Q: The target is the ribonuclease P protein component from Gammaproteobacteria: MNQLQDFRFRKSQRLLTSGNYSAVFDDAQIKASHPHFLILASPNAATHARLGLVIAKKNVRHAVDRNRLKRLIRETFRGKQHQMPAIDAIVLARRGSDQLNNRETAKILDKLWERVAKKANNPNPQQRNESRSRPK

The starting nanobody, numbered sequentially like the target, is: ELQLVESGGGLVQAGGSLTVSCAASGFTFSLWAMGWSRQAPGKERELVAAINSLGSTSYADTVKGRFTISRDNAKNTLYLQMNSLKPEDTAMYYCAKINGAPGGRYAYWGQGTQVTVSG

In silico complex, binder last:
């Protein structure tokens, strides 16, 4: 009997090919935006969510900062993955993202993941119908 | 608010067939993998069938070839066609919303519908 949720980030959860990235960029059905980060997502054919990272040197100059951001993005994704469907998600780091401390960065990323999860659970966003995941 | 409402359960003779269905609301049904689990008295809950958002299916070995999962995204409805039923298929059948984490298969369950197979 194994009822434990798996919060670890596994290699199978990585978005690996340029084709997989292109598919999300071309047809992102979910978008969550912040001045320093952007999350794009679309449904996938796998049985679990996958994560891709775009942390360009032009936006995050130093390798130590790029590695720190990769860790924070993966950690926050891992913490929220049980609230999301099987989607391919790409996180793009924007200019200024390397100037935030770890606590500020994690707060921003957690909120962005919450928006992704909310949009995946909203059956009709155009009608402004406030469907909520609350107990009856 | 999120709801999964199962229906179609009942009493059926061994060798018979039954379809159970699940009406889903409160989330974007077409984006989520869905599944059917079952629990017999004194036993652990078992995932018997799953279908992803793109229509690919998987089955437990105990039901493979006899059960068929399907979905109608336009009606927000999940189905399980159960053929060649055996007394061991007797259980409460639950509709499940499956999350995107590896190994974490269920995000939410309905109240269930009882299927009883008599010999």
């Amino acid at each position: 009997m194994n009822q434990l949720q798996d919060f670890r980030f596994r290699k199978s959860q990585r978005l690996l090919t340029s084709g997989n990235y292109s598919a999300v960029f071309d047809d992102a059905q979910i978008k969550a935006s912040h001045p320093h980060f952007l999350i794009l997502a679309s449904p996938n054919a796998a049985t679990h969510a996958r994560l891709g990272l775009v942390i360009a040197k032009k936006n995050v100059r130093h390798a130590v900062d790029r590695n720190r951001l990769k860790r924070l993005i993966r950690e926050t994704f891992r913490g929220k993955q049980h609230q999301m469907p099987a989607i391919d998600a790409i996180v793009l780091a924007r200019r200024g993202s390397d100037q935030l401390n770890n606590r500020e960065t994690a707060k921003i990323l957690d909120k962005l993941w919450e928006r992704v999860a909310k949009k995946a659970n909203n059956p009709n966003p155009q009608q402004r119908n406030e469907s909520r995941s609350r107990p009856k | 608010e999120l709801q999964l409402v199962e229906s179609g359960g009942g009493l059926v003779q061994a060798g018979g067939s039954l379809t159970v269905s699940c009406a889903a609301s409160g989330f974007t049904f077409s984006l989520w993998a869905m599944g059917w689990s079952r629990q017999a008295p004194g036993k652990e809950r078992e995932l018997v069938a799953a279908i992803n958002s793109l229509g690919s299916t998987s089955y437990a070995d105990t039901v493979k070839g006899r059960f068929t999962i399907s979905r109608d995204n336009a009606k927000n409805t999940l189905y399980l066609q159960m053929n060649s039923l055996k007394p061991e298929d007797t259980a409460m059948y639950y509709c499940a919303k499956i999350n995107g984490a590896p190994g974490g298969r269920y995000a939410y369950w309905g109240q269930g519908t009882q299927v009883t197979v008599s010999g």

A: All structures and outcomes here are model predictions, so experiments might show something different.

Q: The first design changes binder G to R at position 26, where glycine grazes target N121 and P123. This would impair recognition. True?

A: Not true; predicted recognition stays steady, and the start remains the incumbent. R26 only brushes target N121, while binder T28 gains a hydrogen bond to the target's K119 backbone without evident benefit.

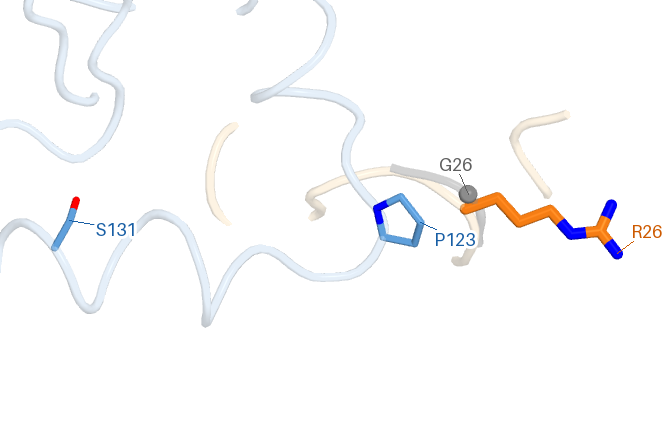
G to R at position 26, with the old residue gray, the new one orange, and target P123 and S131 blue. Throughout, dashed lines are the polar contacts of just the one model drawn; the discussion ignores those that don't recur across predictions.

Q: Binder T28 hydrogen-bonds to the backbone of target A120 and N122. Tell me if T to N at position 28 compromises binding.

A: It doesn't; predicted binding strengthens, making this the incumbent. The pose shifts, and N28 skims target residues K119 through P123. Such light contacts don't explain the gain.

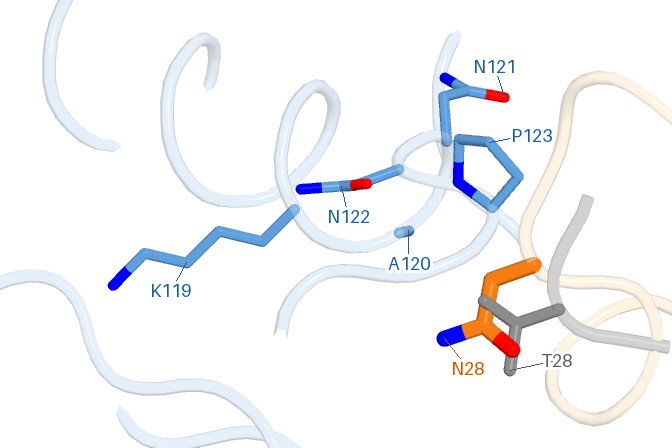
T to N at position 28, beside target K119 through P123.

Q: I'm tempted to drop R to F at position 105, where arginine rests against target F7. Would I miss a better binder?

A: No, drop it; predicted binding declines sharply. No reliable pose emerges, but arginine's charge or flexibility may matter in ways a ring cannot match.

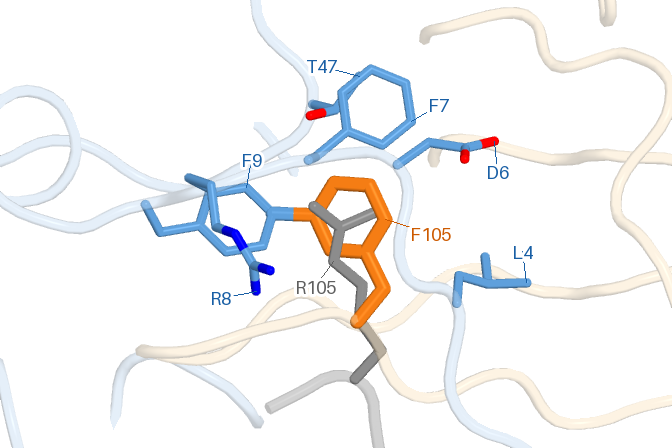
R to F at position 105, with target D6, F7 and R8.

Q: Binder A101 contacts target Q81 and H82, and binder R105 meets target F7. A to P at position 101 plus R to P at position 105 would impair recognition. True?

A: True, predicted recognition is impaired, and the pose is uncertain. Prolines may overconstrain the CDR3 loop, though neither mutation can be blamed alone.

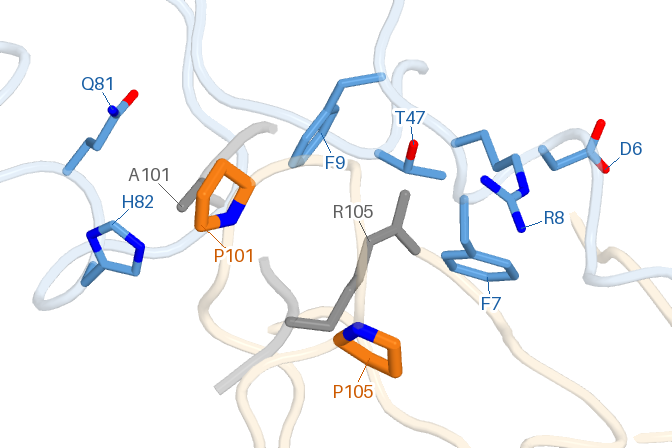
A to P at position 101 and R to P at position 105, laid onto the earlier pose near target F7, Q81 and H82.

Q: Does G to S at position 103 with R to L at position 105 compromise binding? The glycine has no steady partner, while the arginine has target F7.

A: Yes, modelled binding is compromised. In a shifted pose, S103 grazes target D6 and H82, and L105 lies against target Q3. Losing arginine's contact may contribute, but the effects aren't separated.

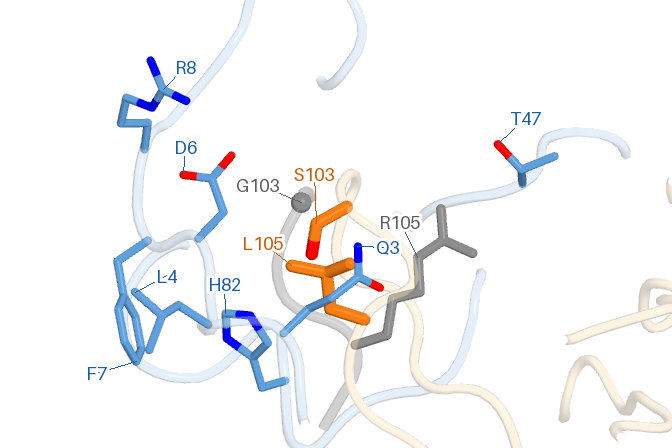
G to S at position 103 and R to L at position 105, with target Q3, D6, F7 and H82.

Q: Binder Y59 makes no lasting target contact. Would skipping Y to F at position 59 mean missing a better binder?

A: No, it is predicted to bind about the same, so the incumbent stays. F59 also lacks a partner, suggesting the hydroxyl is dispensable. Binder N28 gains a backbone hydrogen bond with target A120.

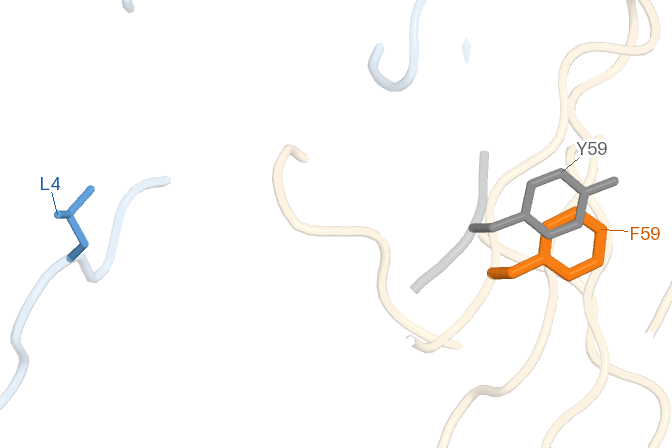
Y to F at position 59, with target L4.

Q: Binder P102 sits against target F9 and Q13. P to N at position 102 would impair recognition. True?

A: True, predicted recognition suffers badly. There is no dependable pose to inspect, but proline's ring plausibly supplies both nonpolar contact and loop rigidity.

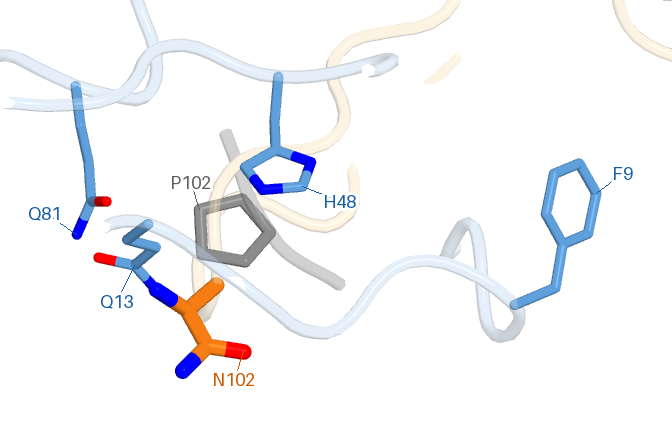
P to N at position 102, with target F9 and Q13.

Q: In CDR2, N52 hydrogen-bonds to the backbone of target A45. Tell me if N to S at position 52 compromises binding.

A: It doesn't; computed binding improves, and this design, retaining N28, becomes the incumbent. S52 nestles against target A45 as the pose shifts. Binder A33 now meets target T47, and binder G100 adds a backbone hydrogen bond with target Q81. The shorter side chain may allow closer seating.

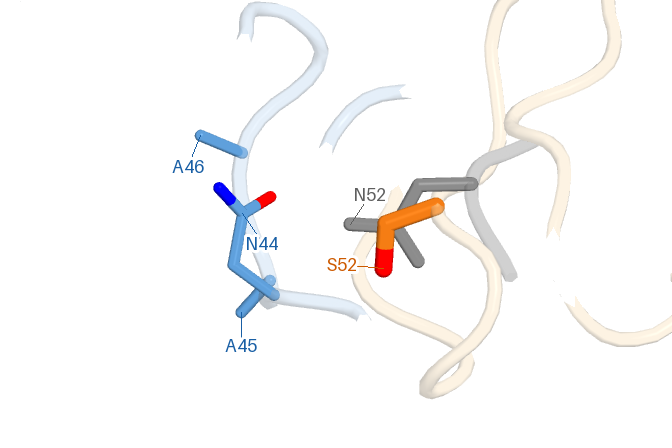
N to S at position 52, with target N44, A45 and A46.

Q: I'm inclined to drop S to D at position 53, where serine lightly touches target P43 and N44. Would I lose a better binder?

A: No, drop it; expected binding falls steeply, with no convincing pose. Aspartate may be too large or too costly to strip of water here.

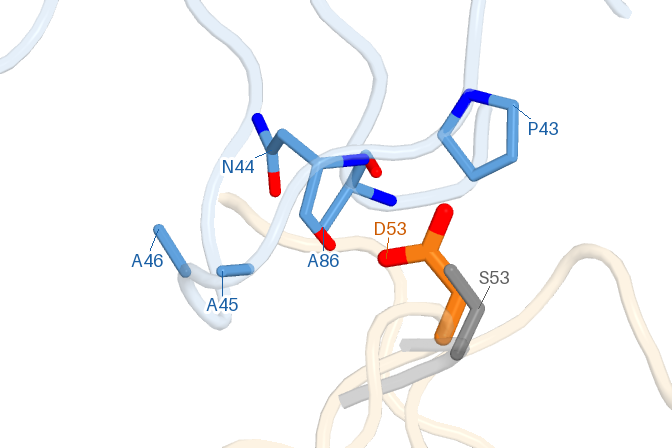
S to D at position 53, laid onto the earlier pose near target P43 and N44.

Q: Binder L54 leans on target N44 and A45. L to D at position 54 would impair recognition. True?

A: True, modelled recognition is far poorer. D54 keeps only the contact with target A45. A short, charged side chain probably covers this uncharged patch less well.

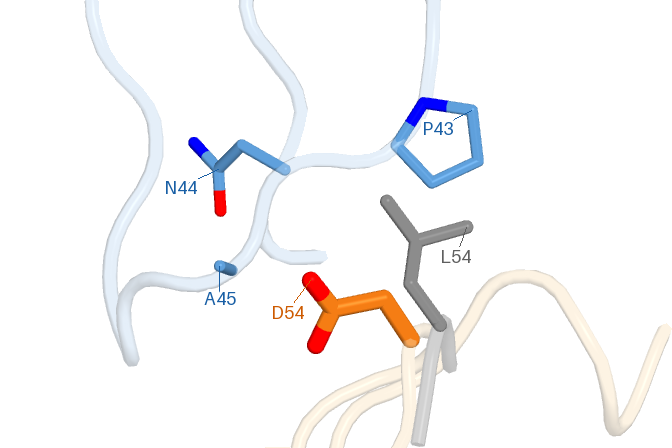
L to D at position 54, with target P43, N44 and A45.

Q: Tell me if replacing that same leucine differently, L to Y at position 54, compromises binding.

A: Yes, predicted binding weakens, though less severely. Y54 hydrogen-bonds to target Q29 and contacts target P43 and N44, leaving A45. Binder N28 gains a backbone bond with target A120, but binder G100 loses its bond with target Q81. The larger ring may disturb the fit.

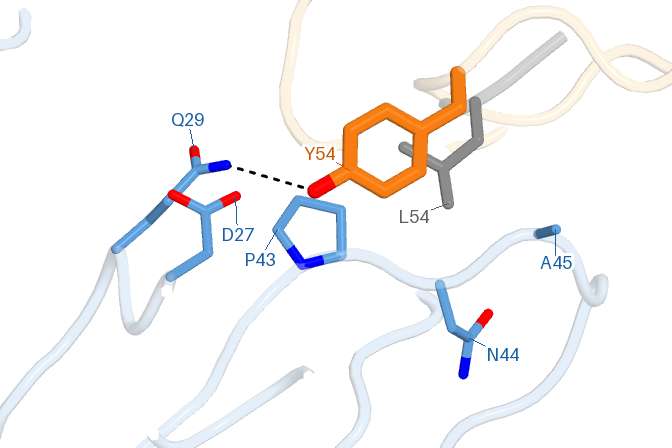
L to Y at position 54, with target Q29, P43 and N44.

Q: Binder G100 forms backbone hydrogen bonds with target A49, Q81 and M84, while binder G104 has no stable contact. Can I drop G to I at position 100 with G to R at position 104?

A: Yes; computed binding is much worse, and the pose is unresolved. Isoleucine could obstruct the close backbone approach, although the arginine may also contribute.

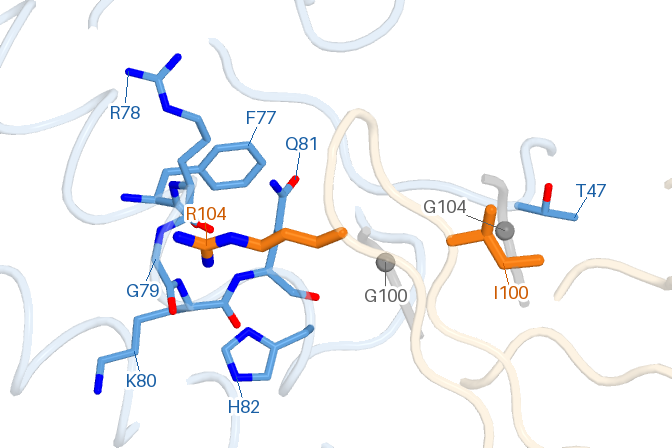
G to I at position 100 and G to R at position 104, laid onto the earlier pose near target T47, Q81 and H82.

Q: Binder F27 presses against target N121. F to T at position 27 would impair recognition. True?

A: Not true; predicted recognition holds steady, and the incumbent keeps F27. T27 hydrogen-bonds to target N121, and binder N28 gains a backbone bond with target A120, perhaps offsetting the lost ring.

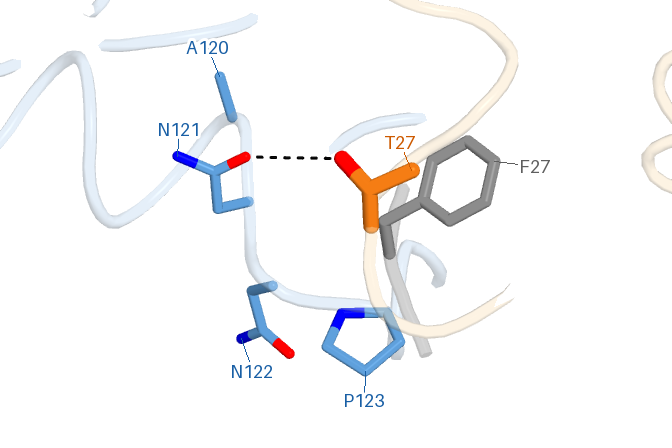
F to T at position 27, with target A120 and N121.

Q: Binder S52 contacts target A45, and binder S53 brushes target P43 and N44. Does S to P at position 52 with S to N at position 53 compromise binding?

A: Yes, severely in the prediction, which yields no trustworthy pose. Proline might distort CDR2, asparagine might crowd it, or both.

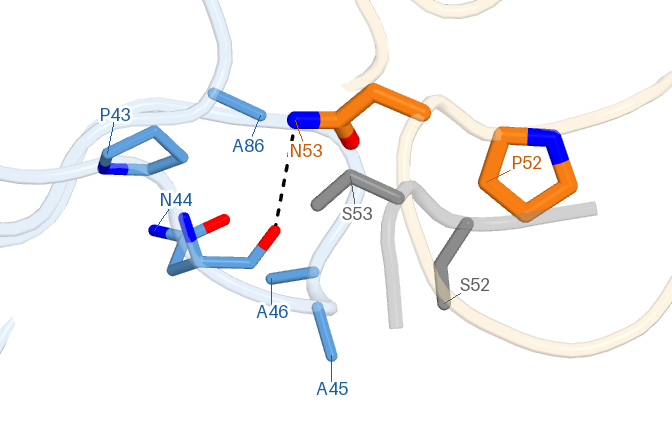
S to P at position 52 and S to N at position 53, with target P43, N44 and A45.

Q: I'm tempted to omit S to L at position 53, again replacing the serine beside target P43 and N44. Would I miss a better binder?

A: No, omit it; predicted binding drops heavily, without a settled pose. Since both leucine and aspartate fare badly, limited room is a likelier explanation than charge alone.

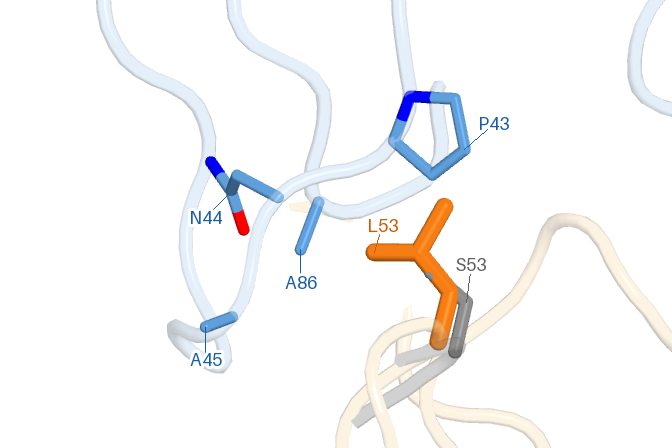
S to L at position 53, laid onto the earlier pose near target P43 and N44.

Q: Binder S53 skims target P43 and N44, and binder A101 rests on target Q81 and H82. S to A at position 53 with A to S at position 101 would impair recognition. True?

A: Not true; predicted recognition improves, and both mutations join the incumbent. A53 fits against target P43, S101 only grazes target Q81 and H82, and binder N28 gains a backbone bond with target A120. Alanine's methyl plausibly suits a tight nonpolar spot, but neither mutation is tested alone.

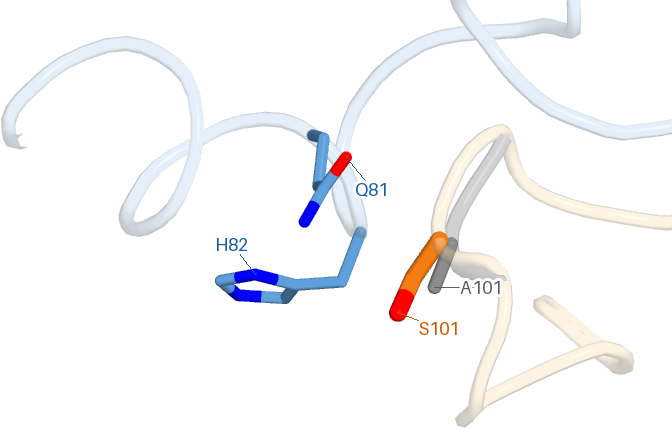
A to S at position 101, with target Q81 and H82.

Q: Which design ranks best overall?

A: The one carrying N28, S52, A53 and S101, predicted to bind far better than the start, with a confidently modelled interface: ELQLVESGGGLVQAGGSLTVSCAASGFNFSLWAMGWSRQAPGKERELVAAISALGSTSYADTVKGRFTISRDNAKNTLYLQMNSLKPEDTAMYYCAKINGSPGGRYAYWGQGTQVTVSG

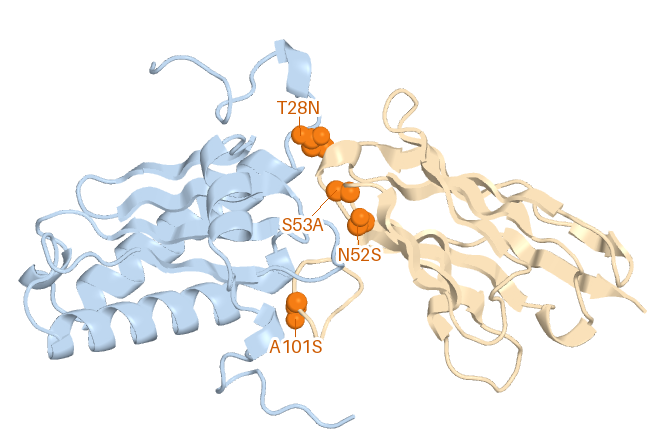
The whole final complex, with the target pale blue, the binder pale orange and side chains differing from the start as orange spheres.

Q: What does this target want from a binder?

A: The predictions favor close packing and backbone hydrogen bonds. In CDR1, they favor N28, whose backbone bonds to target A120, and accept phenylalanine or threonine at 27. Hydrophobic L31 and W32, never varied, cover target I30, P43, M84, P85 and A120.

In CDR2, they favor small residues at 52 and 53 and leucine at 54, against target P43 through A45. Bulk at 53, aspartate at 53 or 54, and tyrosine at 54 are disfavored.

In CDR3, K97 hydrogen-bonds to target N121 and N99 contacts target H82, though neither is varied. The predictions favor keeping P102 against target Q13 and arginine at 105. More tentatively, since the evidence comes from paired mutations, they favor retaining G100 for its backbone bonds and avoiding extra prolines in the binding loops.